# Designing a minibinder for a Bartonella phage related protein

The target is a phage related protein from Bartonella.

Target sequence: MPSKIPWTRLDASEWMNEVSYLSPTEKCIYVMLWFQMLYTGEPLVSDLKALALYVGYPVKTFIKALDLLLLKNKMIILEDGRLWNLDVESELNESKEKSEAASKAANSRWHKKVKMTLII

Starting binder sequence: DEVYINEKDFELAEKFAKSMRKINRIISSADSKESKKKALKEIEKLIEEFEDEVGSEEDPNIFYEFFLDELQDRKDDFLEEAEEAEEDD

In silico complex, binder last:
Amino acid sequence: MPSKIPWTRLDASEWMNEVSYLSPTEKCIYVMLWFQMLYTGEPLVSDLKALALYVGYPVKTFIKALDLLLLKNKMIILEDGRLWNLDVESELNESKEKSEAASKAANSRWHKKVKMTLII
Amino acid sequence: DEVYINEKDFELAEKFAKSMRKINRIISSADSKESKKKALKEIEKLIEEFEDEVGSEEDPNIFYEFFLDELQDRKDDFLEEAEEAEEDD
């Protein structure tokens, strides 16, 4: 299921700084995983063989890179074992907040039929 | 400085992964001196196809350069591995 966010803004200088300490292979794998999470809007199922195939690397290479990404806090593991990224979560939450704010503005004229206010 | 990530960037990422998968498959199959020479030419062709499909316009994507550099690095690593394998016997 594709994300409701077909595009997002990225500050190129800030991005480069945040990934500057990653090796080239780590950068490419990180970008691939980042795109997938952003595209689907959901954490990655921890099928390491499938993920390695998706990013285009041998499983051993992918696992080594993923371990380093976890160590460097570019990826996290959720309680259910799926892989996630907090920057992607922030991007998705910002998009949701903008949509919620737009809905609130529209509904200020429709007073009292409000189920669009999302929980914190 | 701002970069917009859109559907073309997702297509770029998928093209990269497809190219890298093909390259790694070719490398894993190349076990003789002659097959390694052929593999190198096939890898070079795949990199050219990647460049052609995503090509640089007026405003090159920073992800494109990362992906292209990694494909080239994998080719260079293979060349080094092929030279070492020939020296082993």

All structures and binding effects described here come from computation, and only experiments could confirm them.

## 1. F16V/E70H

In the starting design, our first incumbent, F16 rests against target C28 and Y57, while E70 touches C28 and hydrogen-bonds to T25 and Y57. What does F16V/E70H do to affinity?

Prediction: It lowers it. H70 keeps C28 and the bond to Y57 but loses T25, and V16 has no lasting contact with the target. Valine is probably too short to replace the ring, though either swap could contribute.

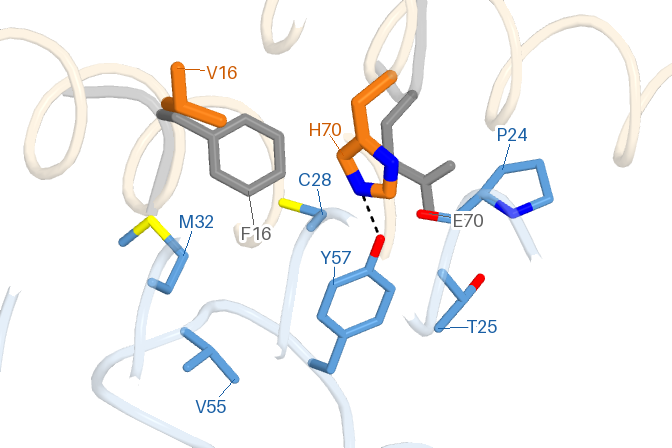
F16V and E70H near target T25, C28 and Y57, with old side chains gray, new ones orange and target residues blue. The close-ups each come from a single predicted structure, whose polar contacts are dashed; the description keeps to bonds found in a majority of the models.

## 2. D1E/I5M/N6Y

Binder D1 makes a backbone hydrogen bond with target A12, and N6 grazes P6 and W7. I5, on the binder's strand, pairs with the T8 backbone and packs against T8, L10, W34 and F35. After D1E/I5M/N6Y, how well does this candidate bind?

Prediction: Probably less well than before. It finds no reliable placement on the target. A flexible methionine may suit the strand poorly, but the three swaps cannot be separated.

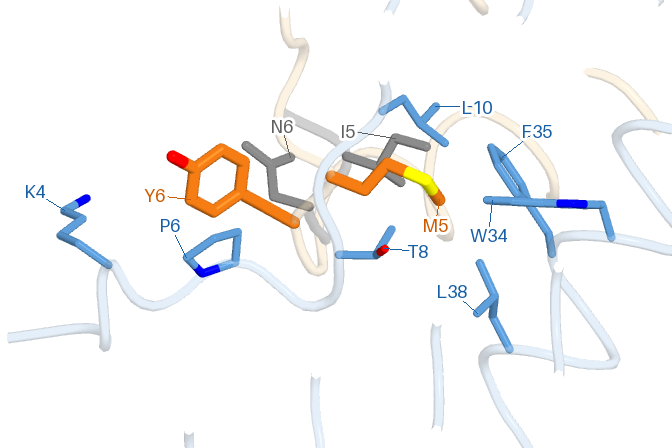
I5M and N6Y beside target P6, T8, L10, W34 and F35.

## 3. Y4F/F10L/A13R

Binder Y4 lies against target W7 and R9. In the first helix, F10 meets target F35 and Y39, and A13 meets M32 and F35. What is the expected binding outcome of Y4F/F10L/A13R?

Prediction: Probably much diminished binding. The binding geometry becomes uncertain. One plausible cause is a long, charged arginine where alanine sat close to nonpolar residues; losing the F10 ring may also matter.

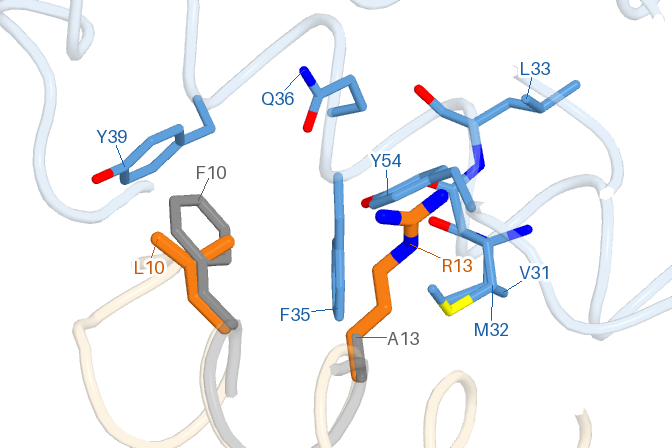
A13R and F10L, overlaid on the earlier design's pose, near target M32, F35 and Y39.

## 4. F63M

F63, in the binder's third helix, nestles among target L10, W15, V31 and F35. Is F63M positive, negative or null for affinity?

Prediction: Negative, most likely. The candidate cannot be positioned with confidence. Methionine is also hydrophobic, so this lone swap suggests that the pocket needs the shape of a broad, rigid ring.

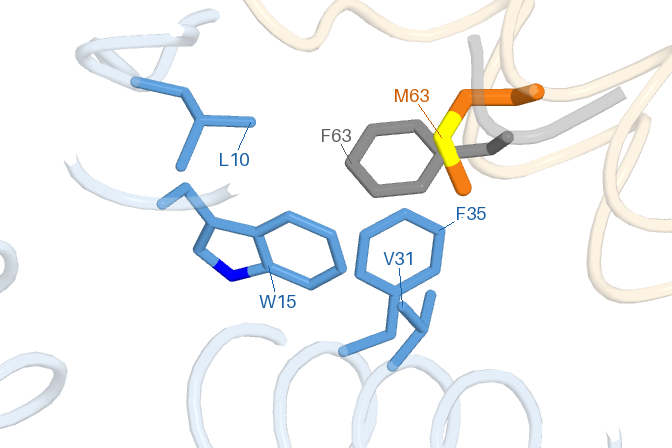
F63M among target L10, W15, V31 and F35.

## 5. D1E/A17R

Binder D1 bonds to target A12 through its backbone, and A17, in the first helix, touches target V55. Is D1E/A17R deleterious to binding?

Prediction: Yes, it is expected to be deleterious. No dependable complex emerges. Glutamate preserves the terminal charge, so arginine crowding the surface near target V55 is the likelier, though unproven, cause.

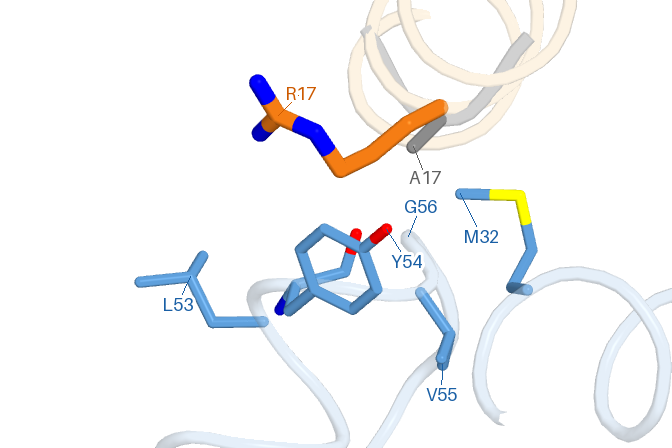
A17R near target M32, L53, Y54, V55 and G56.

## 6. V3N/N24S/F63Y

Binder V3 pairs with the backbone of target L10. N24 hydrogen-bonds to the G56 backbone and touches P58, and F63 fills the pocket by target W15 and F35. Is V3N/N24S/F63Y a stronger or weaker binder than the incumbent?

Prediction: Much weaker, by computation. Its position on the target is unresolved. Each swap has a possible cost: asparagine favors strands less than valine, serine has a shorter reach, and tyrosine brings a hydroxyl into a greasy pocket.

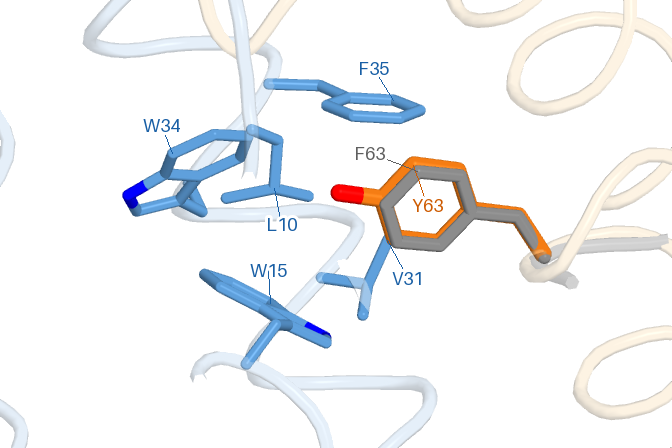
F63Y, overlaid on the earlier design's pose, among target L10, W15, V31, W34 and F35.

## 7. D1K/E2R/F63L

Binder D1 bonds to target A12, E2 forms a salt bridge with target R9, and F63 occupies its nonpolar pocket. What does D1K/E2R/F63L do to affinity?

Prediction: It lowers it. The model settles on no trustworthy arrangement. The new positive charges may repel target R9, and leucine may underfill the pocket.

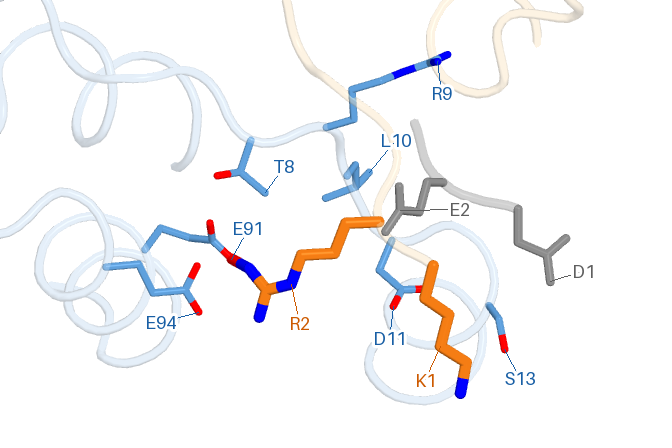
D1K and E2R near target R9, L10 and D11.

## 8. E2Y/D73N

Binder E2 is salt-bridged to target R9, while D73, in the third helix, just brushes target P24. After E2Y/D73N, how well does this candidate bind?

Prediction: Probably better than before, making it the new incumbent. Y2 lies along target R9, L10 and D11, and binder V3 now packs against L10. N73 still only brushes P24. Broad ring contact may be worth more than the salt bridge, although removing the charge at binder position 73 could also help.

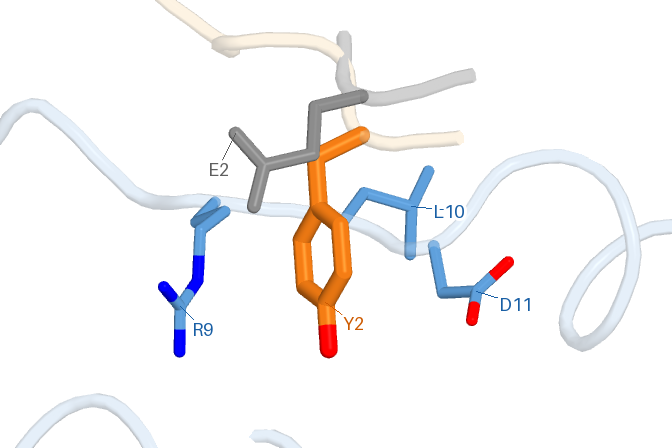
E2Y beside target R9, L10 and D11.

## 9. D1K/F16Y

Binder D1 makes its backbone bond to target A12, and F16 sits against target C28 and Y57. What is the expected binding outcome of D1K/F16Y?

Prediction: Probably sharply diminished binding. No convincing docked structure results. The site around binder position 16 may not accommodate a hydroxyl, but D1K also appeared in candidate 7 and could share the blame.

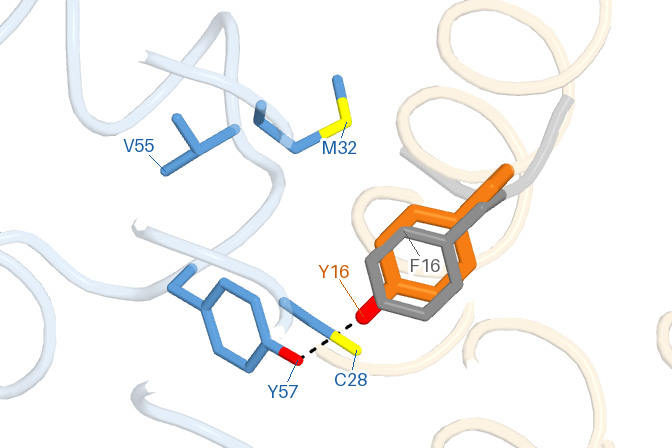
F16Y near target C28, M32, V55 and Y57.

## 10. V3Q/F67H

Binder V3 both pairs with and packs against target L10. F67, in the third helix, covers target C28, V31 and M32. Is V3Q/F67H positive, negative or null for affinity?

Prediction: Strongly negative, most likely. How the candidate would sit is unclear. Both swaps put polar groups against nonpolar surface, where they would probably shed water without gaining good partners.

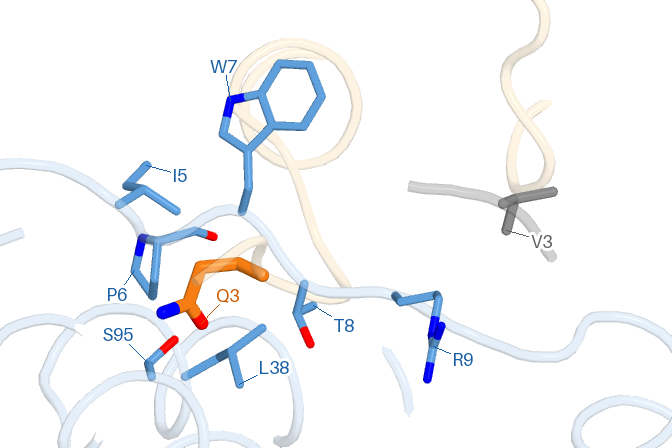
V3Q, overlaid on the earlier design's pose, with target W7, T8, R9 and L38.

## 11. I5M

Binder I5 pairs with the target T8 backbone and contacts T8, L10, W34 and F35. Is I5M alone deleterious to binding?

Prediction: Yes, it is modelled as deleterious. M5 keeps all those contacts. Elsewhere, binder F66 gains target K27 and C28, while F67 loses M32. These shifts do not clearly explain the result; perhaps the strand prefers a side chain branched close to the backbone, as isoleucine is.

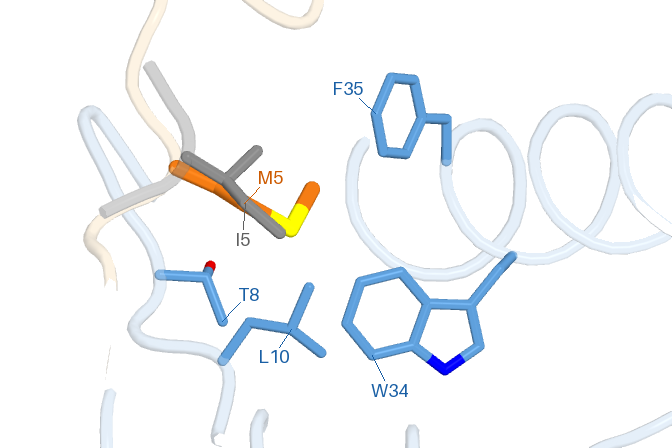
I5M against target T8, L10, W34 and F35.

## 12. V3I

Binder V3 holds target L10 through a backbone hydrogen bond and side-chain packing. Is V3I a stronger or weaker binder than the incumbent?

Prediction: Stronger, by computation, so it takes over as incumbent. I3 retains L10 and reaches target A12, and binder I62 picks up M16. The extra carbon probably extends the packing while preserving the branching that strands favor.

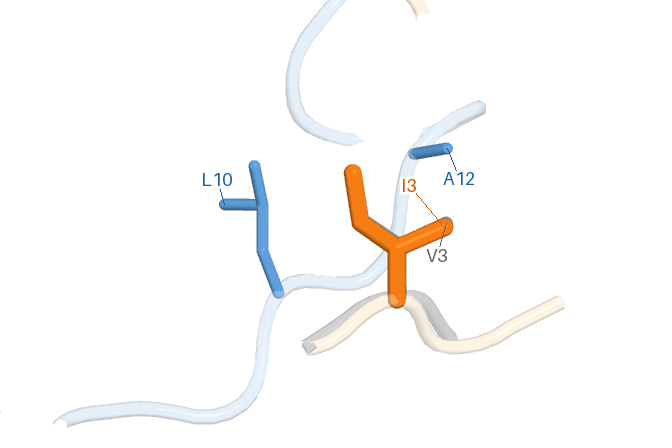
V3I beside target L10 and A12.

## 13. A17Y/F67Y

Binder A17 now only skims target M32, Y54, V55 and G56, while F67 packs against C28, V31 and M32. What does A17Y/F67Y do to affinity?

Prediction: It lowers it greatly. The candidate has no well-defined binding position. Binder position 17 may lack room for a large residue, as candidate 5 suggested, and a hydroxyl at 67 may suit its nonpolar surroundings poorly.

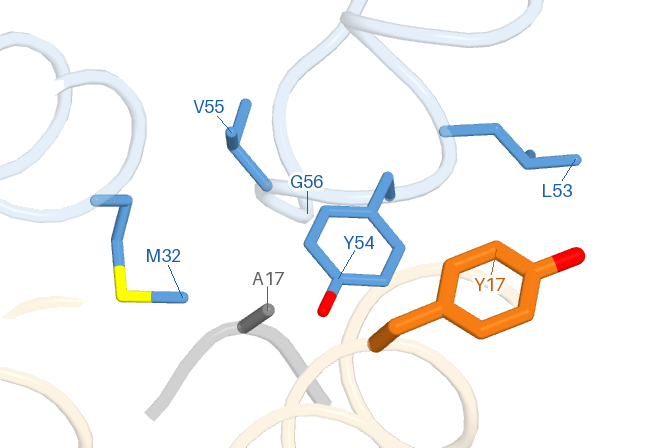
A17Y near target M32, L53, Y54, V55 and G56.

## 14. Y4D/N73F

Binder Y4 leans on target R9, and N73 makes glancing contact with target P24. After Y4D/N73F, how well does this candidate bind?

Prediction: Probably about as well as before, and the incumbent stays. D4 forms a salt bridge with R9, while F73 makes no persistent contact. Charge pairing may substitute for ring packing here, unless the two swaps offset each other.

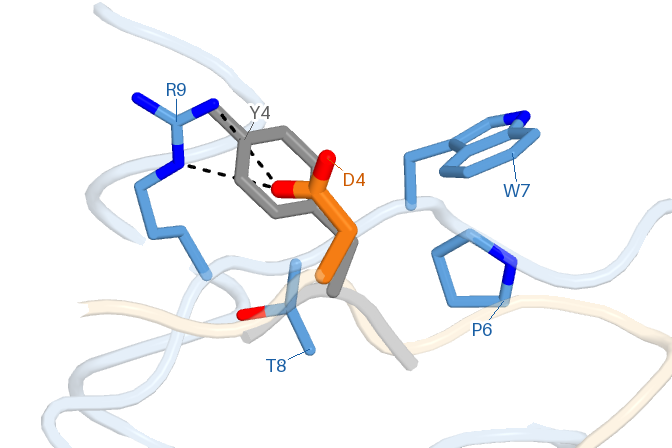
Y4D beside target W7, T8 and R9.

## 15. D1N/F66M

Binder D1 bonds to the target A12 backbone. F66, in the third helix, now touches target W15, M16, V19 and V31. What is the expected binding outcome of D1N/F66M?

Prediction: Probably improved binding, and both swaps carry forward. N1 keeps the backbone bond, and M66 packs against target K27, C28 and V31. A slimmer side chain may fit better against that helix, or a neutral N1 may sit more comfortably near acidic target D11.

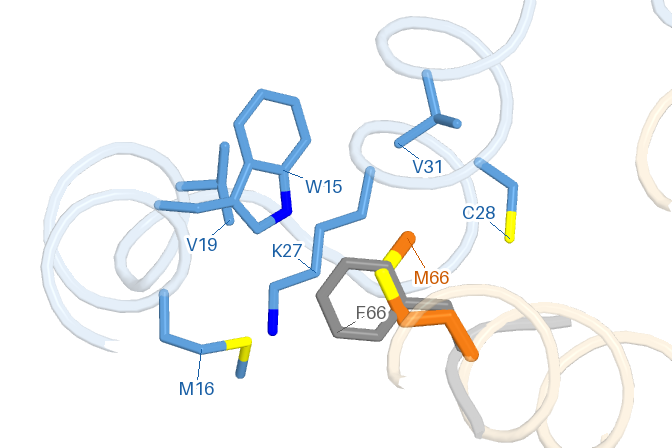
F66M among target W15, M16, V19, K27, C28 and V31.

## 16. I3W/F16L

Binder I3 pairs with and packs against target L10, and F16 contacts target C28 and Y57. Is I3W/F16L positive, negative or null for affinity?

Prediction: Strongly negative, most likely. W3 holds L10 and touches A12, but L16 trades C28 and Y57 for M32. Binder F10 gains target L38 and R21 gains a bond to the Y54 backbone, yet R21 loses its packing on G56 and N24 its packing on P58. Losing the F16 ring may loosen the hold on this target loop, though tryptophan's bulk could also be costly.

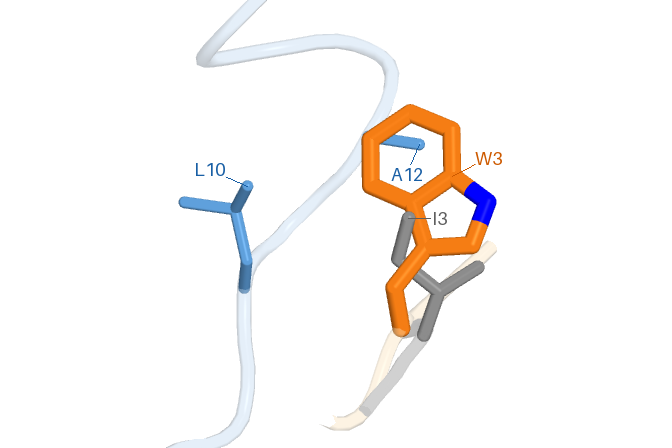
I3W beside target L10 and A12.

## 17. I5V/M66V/E70G

Binder I5 pairs with target T8 and packs against T8, L10 and F35. M66 touches target K27, C28 and V31. E70 contacts P24 and C28 and hydrogen-bonds to T25 and Y57. Is I5V/M66V/E70G deleterious to binding?

Prediction: No; it is expected to be advantageous, and it becomes the incumbent. V5 keeps the backbone bond and meets target L10, W34 and F35. V66 meets W15, K27 and C28, while G70 hardly reaches the target. Binder I62, F63 and D69 gain target A12, W34 and P24, respectively.

Smaller side chains may let the third helix settle closer, though no single swap can be credited. The E70 hydrogen bonds appear dispensable in this combination, which points toward F16V as the liability in candidate 1.

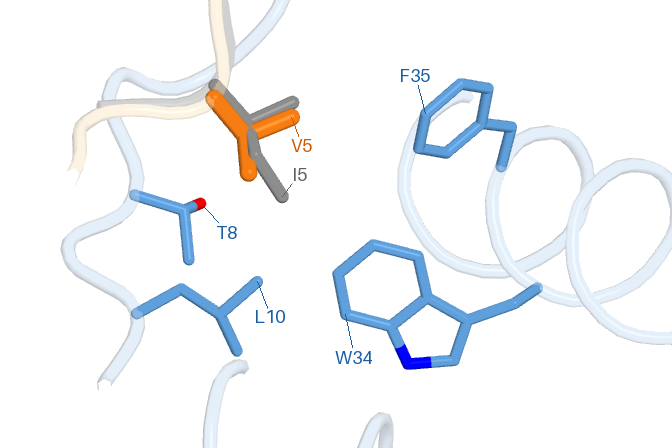
I5V against target T8, L10, W34 and F35.

## 18. Y2V/F16V

Binder Y2 spans target R9, L10 and D11, and F16 spans target C28, M32 and Y57. Is Y2V/F16V a stronger or weaker binder than the incumbent?

Prediction: Much weaker, by computation. V2 keeps only R9, and V16 only M32. Binder N73 gains a hydrogen bond to target T25 and R74 meets Y57, but A13 loses M32 and D69 loses P24. Valine probably cannot cover the surface that either ring did.

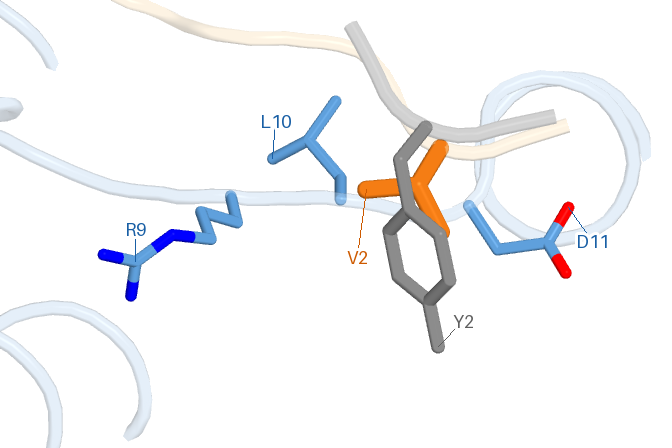
Y2V beside target R9, L10 and D11.

## The final design

Candidate 17 is the best overall, carrying D1N/E2Y/V3I/I5V/F66V/E70G/D73N. It is predicted to bind far better than the starting design, with a confidently modelled interface.

Final sequence: NYIYVNEKDFELAEKFAKSMRKINRIISSADSKESKKKALKEIEKLIEEFEDEVGSEEDPNIFYEVFLDGLQNRKDDFLEEAEEAEEDD

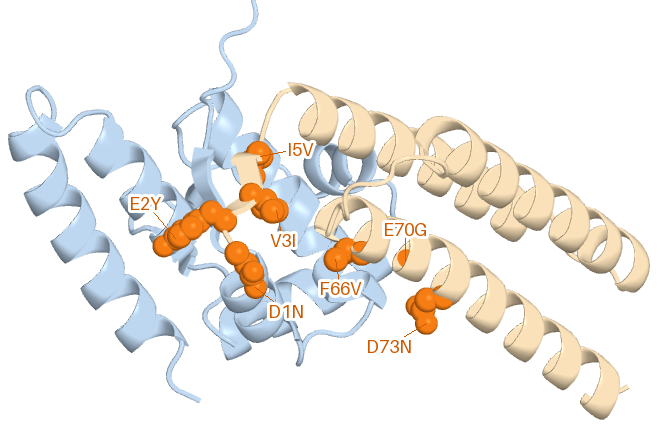
The whole final complex, with the target pale blue, the binder pale orange and side chains that differ from the start as orange spheres.

## What this target wants

The predictions favor a binder strand that pairs with the backbone of target T8, L10 and A12. They prefer isoleucine at binder position 3, a branched nonpolar residue at 5 and, less certainly, tyrosine at 2. Position 4 appears to accept either tyrosine or aspartate.

The favored hydrophobic core sets binder F10, F16, F63 and F67 against target C28, V31, M32, F35, Y39 and Y57. Every candidate replacing one of these rings fares worse, though only F63 is tested alone. Alanine appears to suit positions 13 and 17, while binder M20, R21 and N24 hold the target stretch from L53 to P58. Compact residues at binder positions 66 and 70 are favored in combination with V5.

The predictions argue against methionine at binder position 5 or 63. On evidence from combined swaps, they also discourage bulk at 13 and 17, polar groups at 3 or in the phenylalanine sites, and positive charge at 1 and 2.